The target is BolA-like protein 2 from a muroid rodent, or possibly one domain of it. The binding site spans a helix near its C-terminus, the tail that follows, and the neighbouring strands.

Target sequence: MELSADYLREKLRRDLEAEHVEVEDTTFNRCATSFRVLVVSAKFEGKPLLQRHRLVNECLAEELPHIHAFEQKTLTPEQWTQEWRKCGTQA

Starting antibody Fv: VH: EVQLVESGGGLVQPGGSLRLSCATSGFTFSRVVVSWVRQPPGKALEWLGFILITPKGETTEYSASVKGRFSISRDNSQSILYLQMNTLRAEDSATYYCARWVLSEVKGLYWGQGTSVTVSS VL: DIVMTQSPSSLAVSAGEKVTMSCKSSQSLYNEFFFKDTLAWYQQKPGQSPKLLIYWASRRASGVPDRFTGSGSGTDFTLTINGVQAEDLAVYYCKQQGLRWTFGGGTKLELK

Modelled complex:
């Protein structure tokens, strides 16, 4: 199985009906196949963090055994919007 | 295809008012930002303010240089954005652009062609 | 608001040369929620609207030639043009990507 950022991004976008997905290949920093993902989906609305992460893990159930390190952020569309409103403001 | 068209520019006296329009097409998304940016002749781009449109409603913010004098709104059909400019000064002379950004598409930013405003007696 | 400072204000180079220009922000643009530096570069040719070249500090927008490279992080960012062409005559602006768009003062590129 060849895992790429593009493959993961498209799978997450499709299967979670995500409005936005970012996938970063962190293999260089981790010495083995590794990724960091950001997923924005309405499917996360009303769900606690653990349940949102479980949805991502279920989507990638076949891929995760082949990934050494996997980090994720799971945002609702409203959380995505609020993070953009905070972005670039004075500290 | 997304198309933005600014209009309403022209010559106006100091202390006067002018309303610019930004007509948008292809606008079907629920989380969008429309920003106004100006550029005096031969000078840098200057951000003026935005309107953020979400299912919860709309929010506006303004740069300090125009806050209290300019306001951003939209028409009832939600296809035209306005920049109302009051108490105009000579330094407000510039080309005015609107730009539209759909938050779900980080790179999905589109600019209009600009409309010219001259504040002169 | 965040202050964006560009240097130099202008430069002139011969076609085919490598050009670098700098953008510095008054505070870090790294965003921990996005895992990205939220810095964009724009090209504005004479008489035209600005065009997005680079977003998230280093990602090329669609249709942007490979000769354009964004780099840097935190508060220090660089736009590099490897092998400047005649069509690259423009003013280049950096912008922080938060909703309160803050532009740098621009770097004017001229060909000699």
């Amino acid at each position: 199985m060849e895992l790429s950022a593009d493959y993961l991004r498209e799978k997450l976008r499709r299967d979670l009906e995500a409005e936005h997905v970012e996938v970063e290949d962190t293999t260089f920093n981790r010495c083995a196949t590794s990724f960091r993902v950001l997923v924005v989906s309405a499917k996360f609305e009303g769900k606690p963090l653990l349940q949102r992460h479980r949805l991502v893990n279920e989507c990638l159930a076949e891929e995760l055994p082949h990934i050494h390190a996997f980090e994720q952020k799971t945002l609702t569309p409203e959380q995505w919007t609020q993070e953009w409103r905070k972005c670039g403001t004075q500290a | 295809e997304v198309q933005l068209v600014e209009s309403g520019g022209g010559l106006v006296q100091p202390g006067g008012s002018l309303r610019l329009s930004c007509a948008t097409s292809g606008f079907t998304f629920s989380r969008v930002v429309v920003s106004w940016v100006r550029q005096p002749p031969g000078k840098a781009l200057e951000w003026l303010g935005f309107i953020l449109i979400t299912p919860k409603g709309e929010t506006t913010e303004y740069s300090a240089s125009v806050k209290g004098r300019f306001s951003i709104s939209r028409d009832n059909s939600q296809s035209i954005l306005y920049l109302q400019m009051n108490t105009l000064r000579a330094e407000d002379s510039a080309t005015y652009y609107c730009a539209r950004w759909v938050l779900s598409e980080v790179k999905g930013l589109y600019w209009g062609q600009g409309t010219s405003v001259t504040v002169s007696s | 608001d965040i202050v964006m400072t560009q240097s130099p204000s202008s430069l002139a180079v011969s076609a085919g040369e490598k050009v670098t220009m700098s953008c510095k922000s008054s505070q870090s643009l790294y965003n921990e929620f996005f895992f990205k530096d939220t810095l964009a570069w724009y090209q504005q040719k004479p008489g035209q609207s600005p065009k997005l070249l680079i977003y998230w500090a280093s990602r090329r927008a669609s249709g942007v030639p490979d000769r354009f490279t964004g780099s840097g992080s935190g508060t220090d960012f660089t736009l590099t043009i490897n092998g400047v062409q005649a069509e690259d005559l423009a003013v280049y602006y950096c912008k922080q990507q938060g909703l309160r768009w803050t532009f740098g003062g621009g770097t004017k590129l001229e060909l000699k």

All structures and changes in binding here come from computation rather than measurement. Numbering is sequential along each chain shown. H: and L: mark the antibody's heavy and light chains, and target residues have no prefix.

At the start, the helix residue W84 touches H:W101, H:L103, H:V106, L:F34, L:Q97 and L:L99. Salt bridges join H:R31 to E78, H:E61 to R85 and L:R59 to E22, while L:Q27 hydrogen-bonds to the tail's backbone.

## Round 1

Would you class L:Q96->Y as affinity-enhancing, affinity-reducing or neutral? It is predicted to reduce affinity, so the starting design remains the running best.

In CDR-L3, the glutamine rests against G88. The tyrosine instead touches C87 and hydrogen-bonds to its backbone. However, L:D1 loses its bond to Q90, L:I2 leaves G88, and H:E61 loses its salt bridge to R85. Accommodating the ring may cost more than the new bond returns.

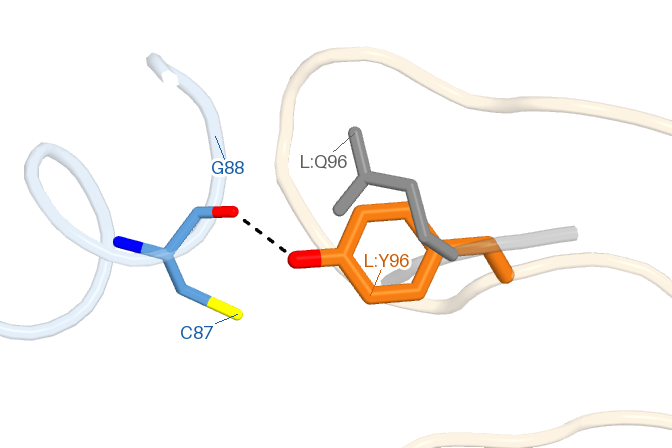
L:Q96->Y beside C87 and G88, with the old side chain gray, the new one orange and target residues blue. These views use one predicted model apiece and draw its polar contacts as dashes; some don't hold up in repeat predictions, and the text doesn't count them.

## Round 2

Does H:S104->E/L:T38->L/L:Q96->L/L:L99->E make a better or a worse binder? A far worse one, by prediction, and it is dropped.

Originally H:S104 touches E19, L:T38 touches C87, L:Q96 touches G88, and L:L99 lies against W84 and R85. The variant cannot be placed reliably on the target. One glutamate might repel E19 and the other spoil a hydrophobic contact, but neither is tested alone.

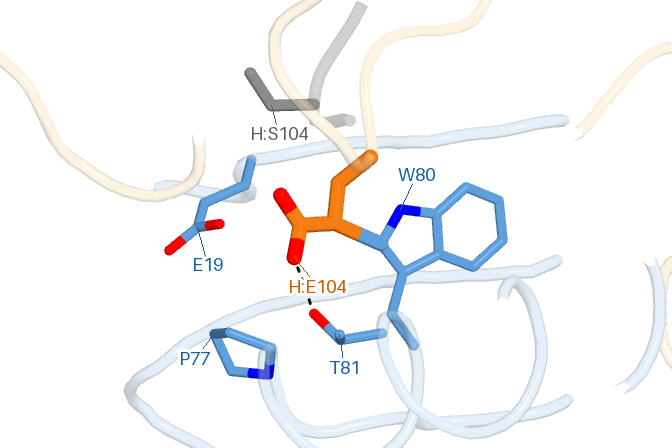
H:S104->E with E19, P77, W80 and T81.

## Round 3

Which binds more strongly, L:F35->R or the running best? The variant is predicted to be stronger and becomes the running best.

The CDR-L1 phenylalanine lies against R36 and K73 on the strands. Arginine keeps the R36 contact despite bringing like charges together, so local chemistry does not readily explain the gain. Elsewhere, H:R31 switches its salt bridge from E78 to E45, and H:L103 trades T81 for E19 and P77.

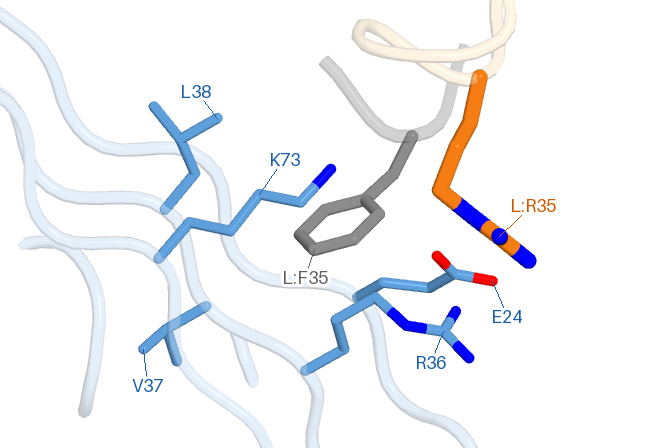
L:F35->R with E24, R36, L38 and K73.

## Round 4

Does H:T54->S/L:F33->Q/L:R35->A/L:L99->M sacrifice binding strength? Yes, the predicted loss is large, and the running best stands.

Glutamine at L:33 keeps E83 but loses K73 and L75, including a backbone hydrogen bond to K73. Alanine no longer reaches R36, and serine gives up a faint touch on E78. Methionine preserves the leucine's contacts with W84 and R85, which suggests, without proving, that the damage lies in CDR-L1.

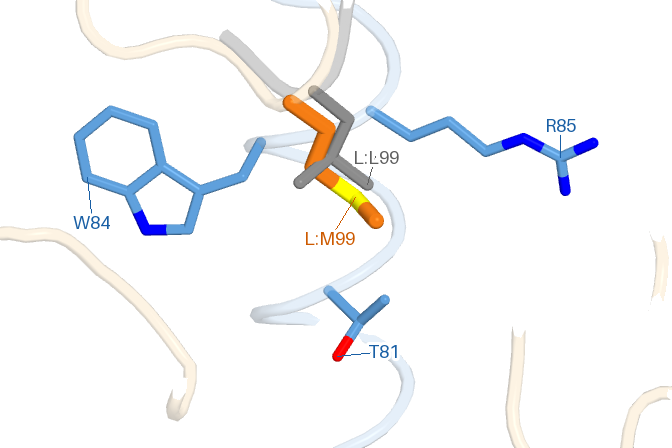
L:L99->M with T81, W84 and R85.

## Round 5

If L:F33->L/L:T38->L/L:Q97->L/L:G98->L were the only difference from the running best, would binding stay the same? No, it is expected to fall sharply, so the set is discarded.

The antibody shifts on the target. L:33 loses its backbone bond to K73, L:38 leaves W84 and C87, and L:97 now only grazes W84. The leucine replacing glycine gains packing against W84 and K86, but added hydrophobic surface apparently cannot make up for the altered fit.

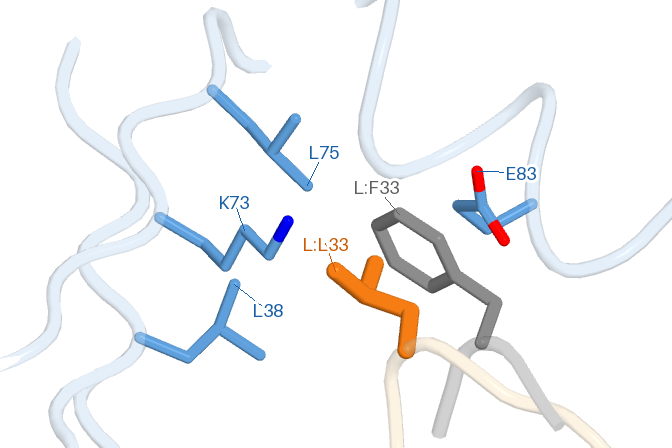
L:F33->L with L38, K73, L75 and E83.

## Round 6

Would H:R31->Y/L:F34->Y/L:R35->K/L:Q97->M lose grip on the target? Yes, its modelled grip loosens greatly, and nothing is carried forward.

In the running best, H:R31 pairs with E45, L:R35 touches R36, L:Q97 touches W84, and L:F34 nestles among W80, E83, W84 and C87. An added hydroxyl might fit poorly in that niche, but the variant yields no dependable structure to show the cause.

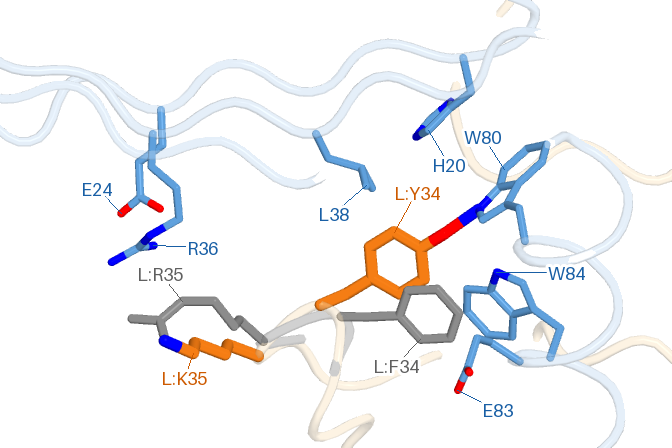
L:F34->Y/L:R35->K with R36, W80, E83 and W84.

## Round 7

Does H:S30->K enhance affinity, reduce it or leave it alone? Computed affinity drops, so the serine stays.

This CDR-H1 serine has no steady target contact, and lysine only brushes E19. Its neighbour H:R31 switches from E45 to E19, while H:L103 leaves E19 and P77 for T81 and W84. The lysine forms no salt bridge of its own, and these exchanges give no clear reason for the loss.

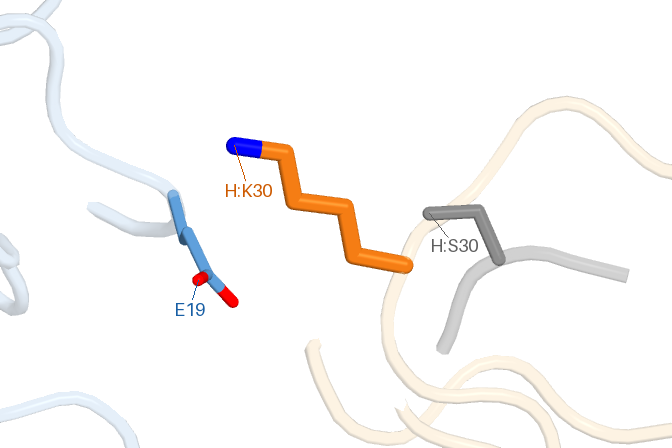
H:S30->K near E19, with the old binder laid onto the new pose.

## Round 8

Can you judge whether H:F50->I/L:F33->Y/L:F34->W/L:R35->I improves or worsens the binder? It is predicted to bind much worse and is set aside.

The binding geometry shifts. Tryptophan at L:34 touches the target's L38 instead of the niche around W80 and W84, perhaps because it is too large. L:33 retains only packing against K73, H:50 loses R85, and L:35 still meets R36. Larger aromatics need not make a fuller interface.

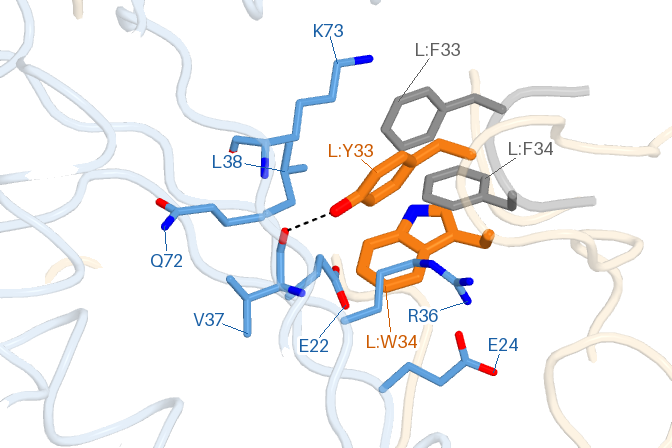
L:F34->W/L:F33->Y with R36, L38 and K73, the old binder laid onto the new pose.

## Round 9

How does H:R31->G/H:V33->I/L:F34->L/L:G98->R rank against the running best? The running best is predicted to bind far more strongly and is kept.

No trustworthy pose emerges. Glycine removes the side chain that pairs with E45, and leucine removes the ring beside W80 and W84. The other mutations add bulk where H:V33 skims T81 and L:G98 skims W84 and C87. Lost packing and crowding are both plausible.

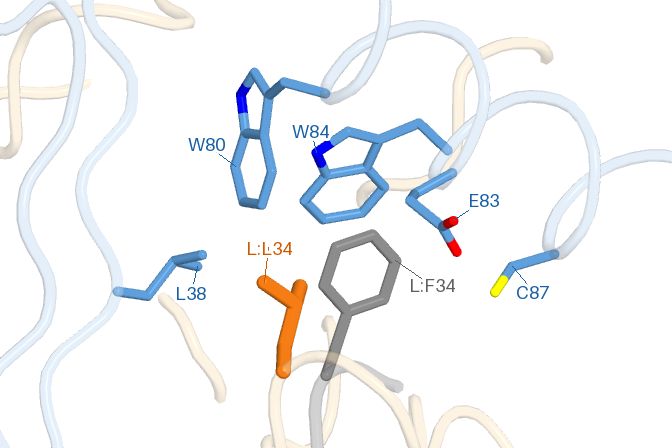
L:F34->L with W80, E83, W84 and C87.

## Round 10

Does H:L103->Y give up any strength? No, predicted strength is about the same, and the running best keeps its leucine.

In CDR-H3, leucine touches E19, P77 and W80. Tyrosine retains the E19 contact and the backbone hydrogen bond to W80, but not the other packing. A bond made through the backbone can survive a side-chain swap, which may explain the tolerance.

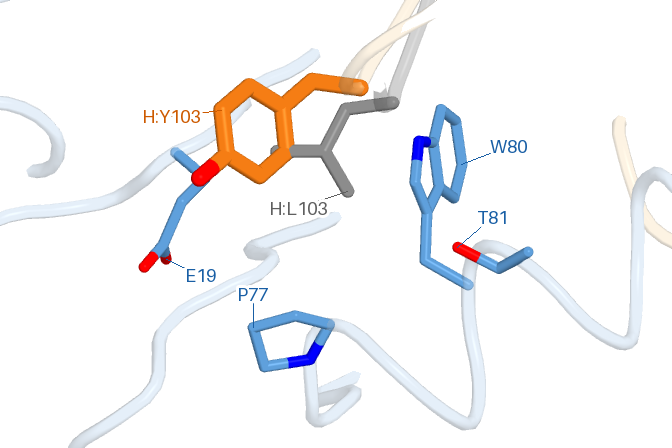
H:L103->Y with E19, P77, W80 and T81.

## Round 11

With L:L99->K as the only difference, would binding remain the same? No, it is predicted to decrease steeply, so the mutation is rejected.

Leucine lies against W84 and R85, and its backbone hydrogen-bonds to that of W84. Lysine loses all of this and touches T89 instead. A positive charge probably suits neither the tryptophan's nonpolar surface nor the nearby arginine. Consistent with that, uncharged methionine keeps these contacts in round 4.

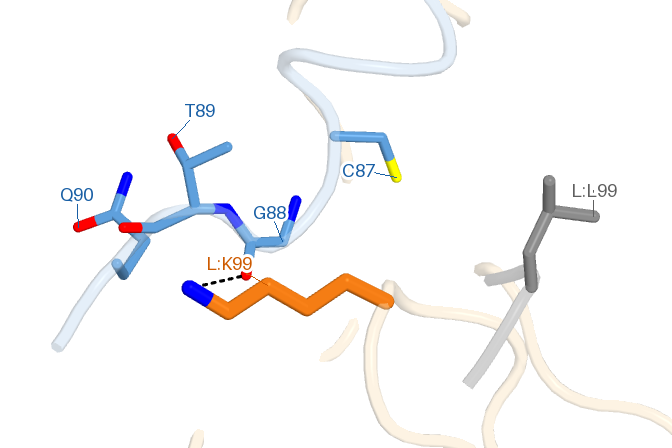
L:L99->K with C87, G88, T89 and Q90, the old binder laid onto the new pose.

## Round 12

If H:R31->Y/H:E58->D/H:V106->P/L:F33->V were made, would its grip loosen? No, it is expected to tighten, and this variant becomes the running best.

Tyrosine at H:31 gives up the E45 salt bridge and lies along P77, E78 and T81. H:V106 has no steady contact going into this round, whereas proline meets H20, W80 and W84, possibly also stiffening CDR-H3. Valine at L:33 sheds packing against K73 and L75 but keeps E83 and the backbone bond to K73. H:58 makes no steady contact in either form. Better coverage of the helix may explain the gain, though no single mutation can take the credit.

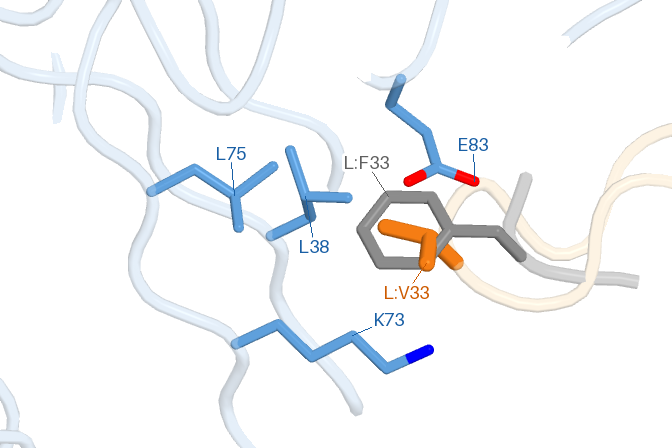
L:F33->V with L38, K73, L75 and E83.

## Round 13

Is H:Y31->W/L:Q27->L/L:F34->I/L:R35->S affinity-enhancing, affinity-reducing or neutral? It is strongly affinity-reducing in the prediction and goes no further.

Tryptophan keeps P77 but loses E78 and T81. Leucine cannot make the glutamine's hydrogen bonds to the T89 and A91 backbone. Isoleucine holds W80 and W84 but loses E83 and C87, while serine trades R36 for a hydrogen bond to K73. These losses probably add up.

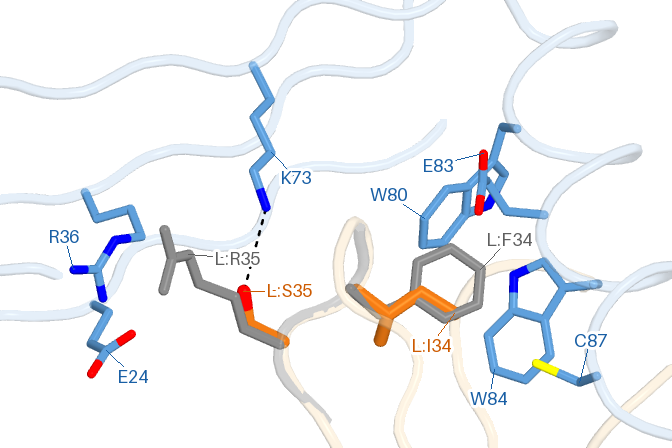
L:F34->I/L:R35->S with R36, K73, W80 and W84.

## Round 14

Would you expect a better or a worse binder from L:Q27->Y/L:R35->L/L:Q96->L/L:G98->N? The prediction is a far worse one, leaving the running best unchanged.

Tyrosine exchanges the bonds to T89 and A91 for one to the G88 backbone. Asparagine bonds to the C87 backbone, L:96 settles against G88, and L:35 still touches R36. Meanwhile, H:Y31 and H:K56 lose E78, and H:L52 loses R85. The new tail contacts may come at the expense of the heavy chain's hold on the helix.

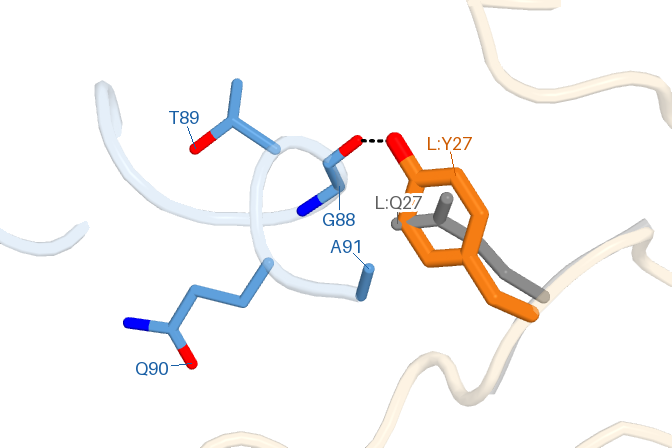
L:Q27->Y with G88, T89, Q90 and A91.

## Round 15

Which holds the target more strongly, H:E105->Q/L:V33->A/L:W56->Y/L:G98->I or the running best? The running best does, by a wide predicted margin, and it stays.

Before mutation, L:W56 in CDR-L2 spans E22, W80 and W84, L:V33 meets K73 and E83, and H:E105 and L:G98 make only glancing contacts. The variant has no reliable placement, so blaming the smaller ring or the added bulk at L:98 is conjecture.

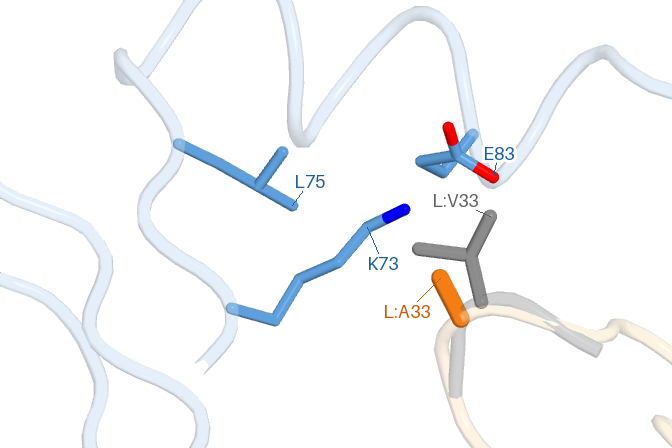
L:V33->A with K73, L75 and E83.

## What the target asks of a binder

The best design overall comes from round 12. It carries H:R31->Y/H:E58->D/H:V106->P/L:F33->V/L:F35->R and is predicted to bind better than the start, with a confidently modelled interface.

Final design: VH: EVQLVESGGGLVQPGGSLRLSCATSGFTFSYVVVSWVRQPPGKALEWLGFILITPKGDTTEYSASVKGRFSISRDNSQSILYLQMNTLRAEDSATYYCARWVLSEPKGLYWGQGTSVTVSS VL: DIVMTQSPSSLAVSAGEKVTMSCKSSQSLYNEVFRKDTLAWYQQKPGQSPKLLIYWASRRASGVPDRFTGSGSGTDFTLTINGVQAEDLAVYYCKQQGLRWTFGGGTKLELK

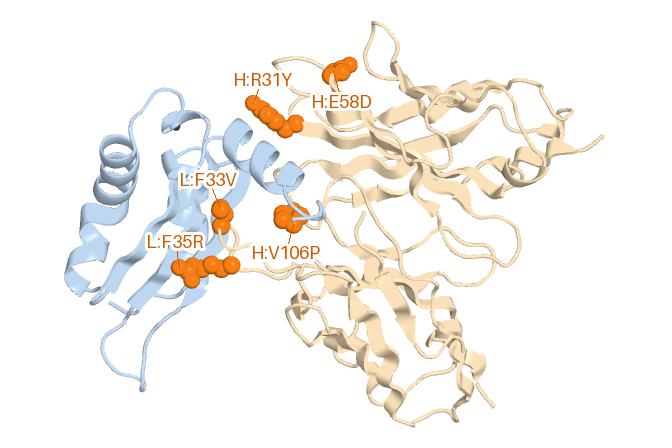
The whole final complex, with the target pale blue, the binder pale orange and side chains that differ from the start as orange spheres.

The predictions favor a largely nonpolar cradle around W80 and W84, built from L:F34, L:W56, L:L99, H:W101, H:L103 and H:P106, with H:Y31 further along the helix. H:103 also accepts tyrosine. Around this core, the favored design has glutamine at L:27 bonding to the tail, the backbone of L:33 bonding to K73, and H:E61 and L:R59 pairing with R85 and E22. Arginine is preferred to phenylalanine at L:35, for reasons the contacts leave unclear.

Single mutations argue against lysine at H:30, tyrosine at L:96 and especially lysine at L:99. Every variant that replaces L:F34 or L:R35, or enlarges L:G98, is also predicted to bind far worse. Those mutations always come with others, so keeping these residues is a reasonable precaution rather than a proven requirement.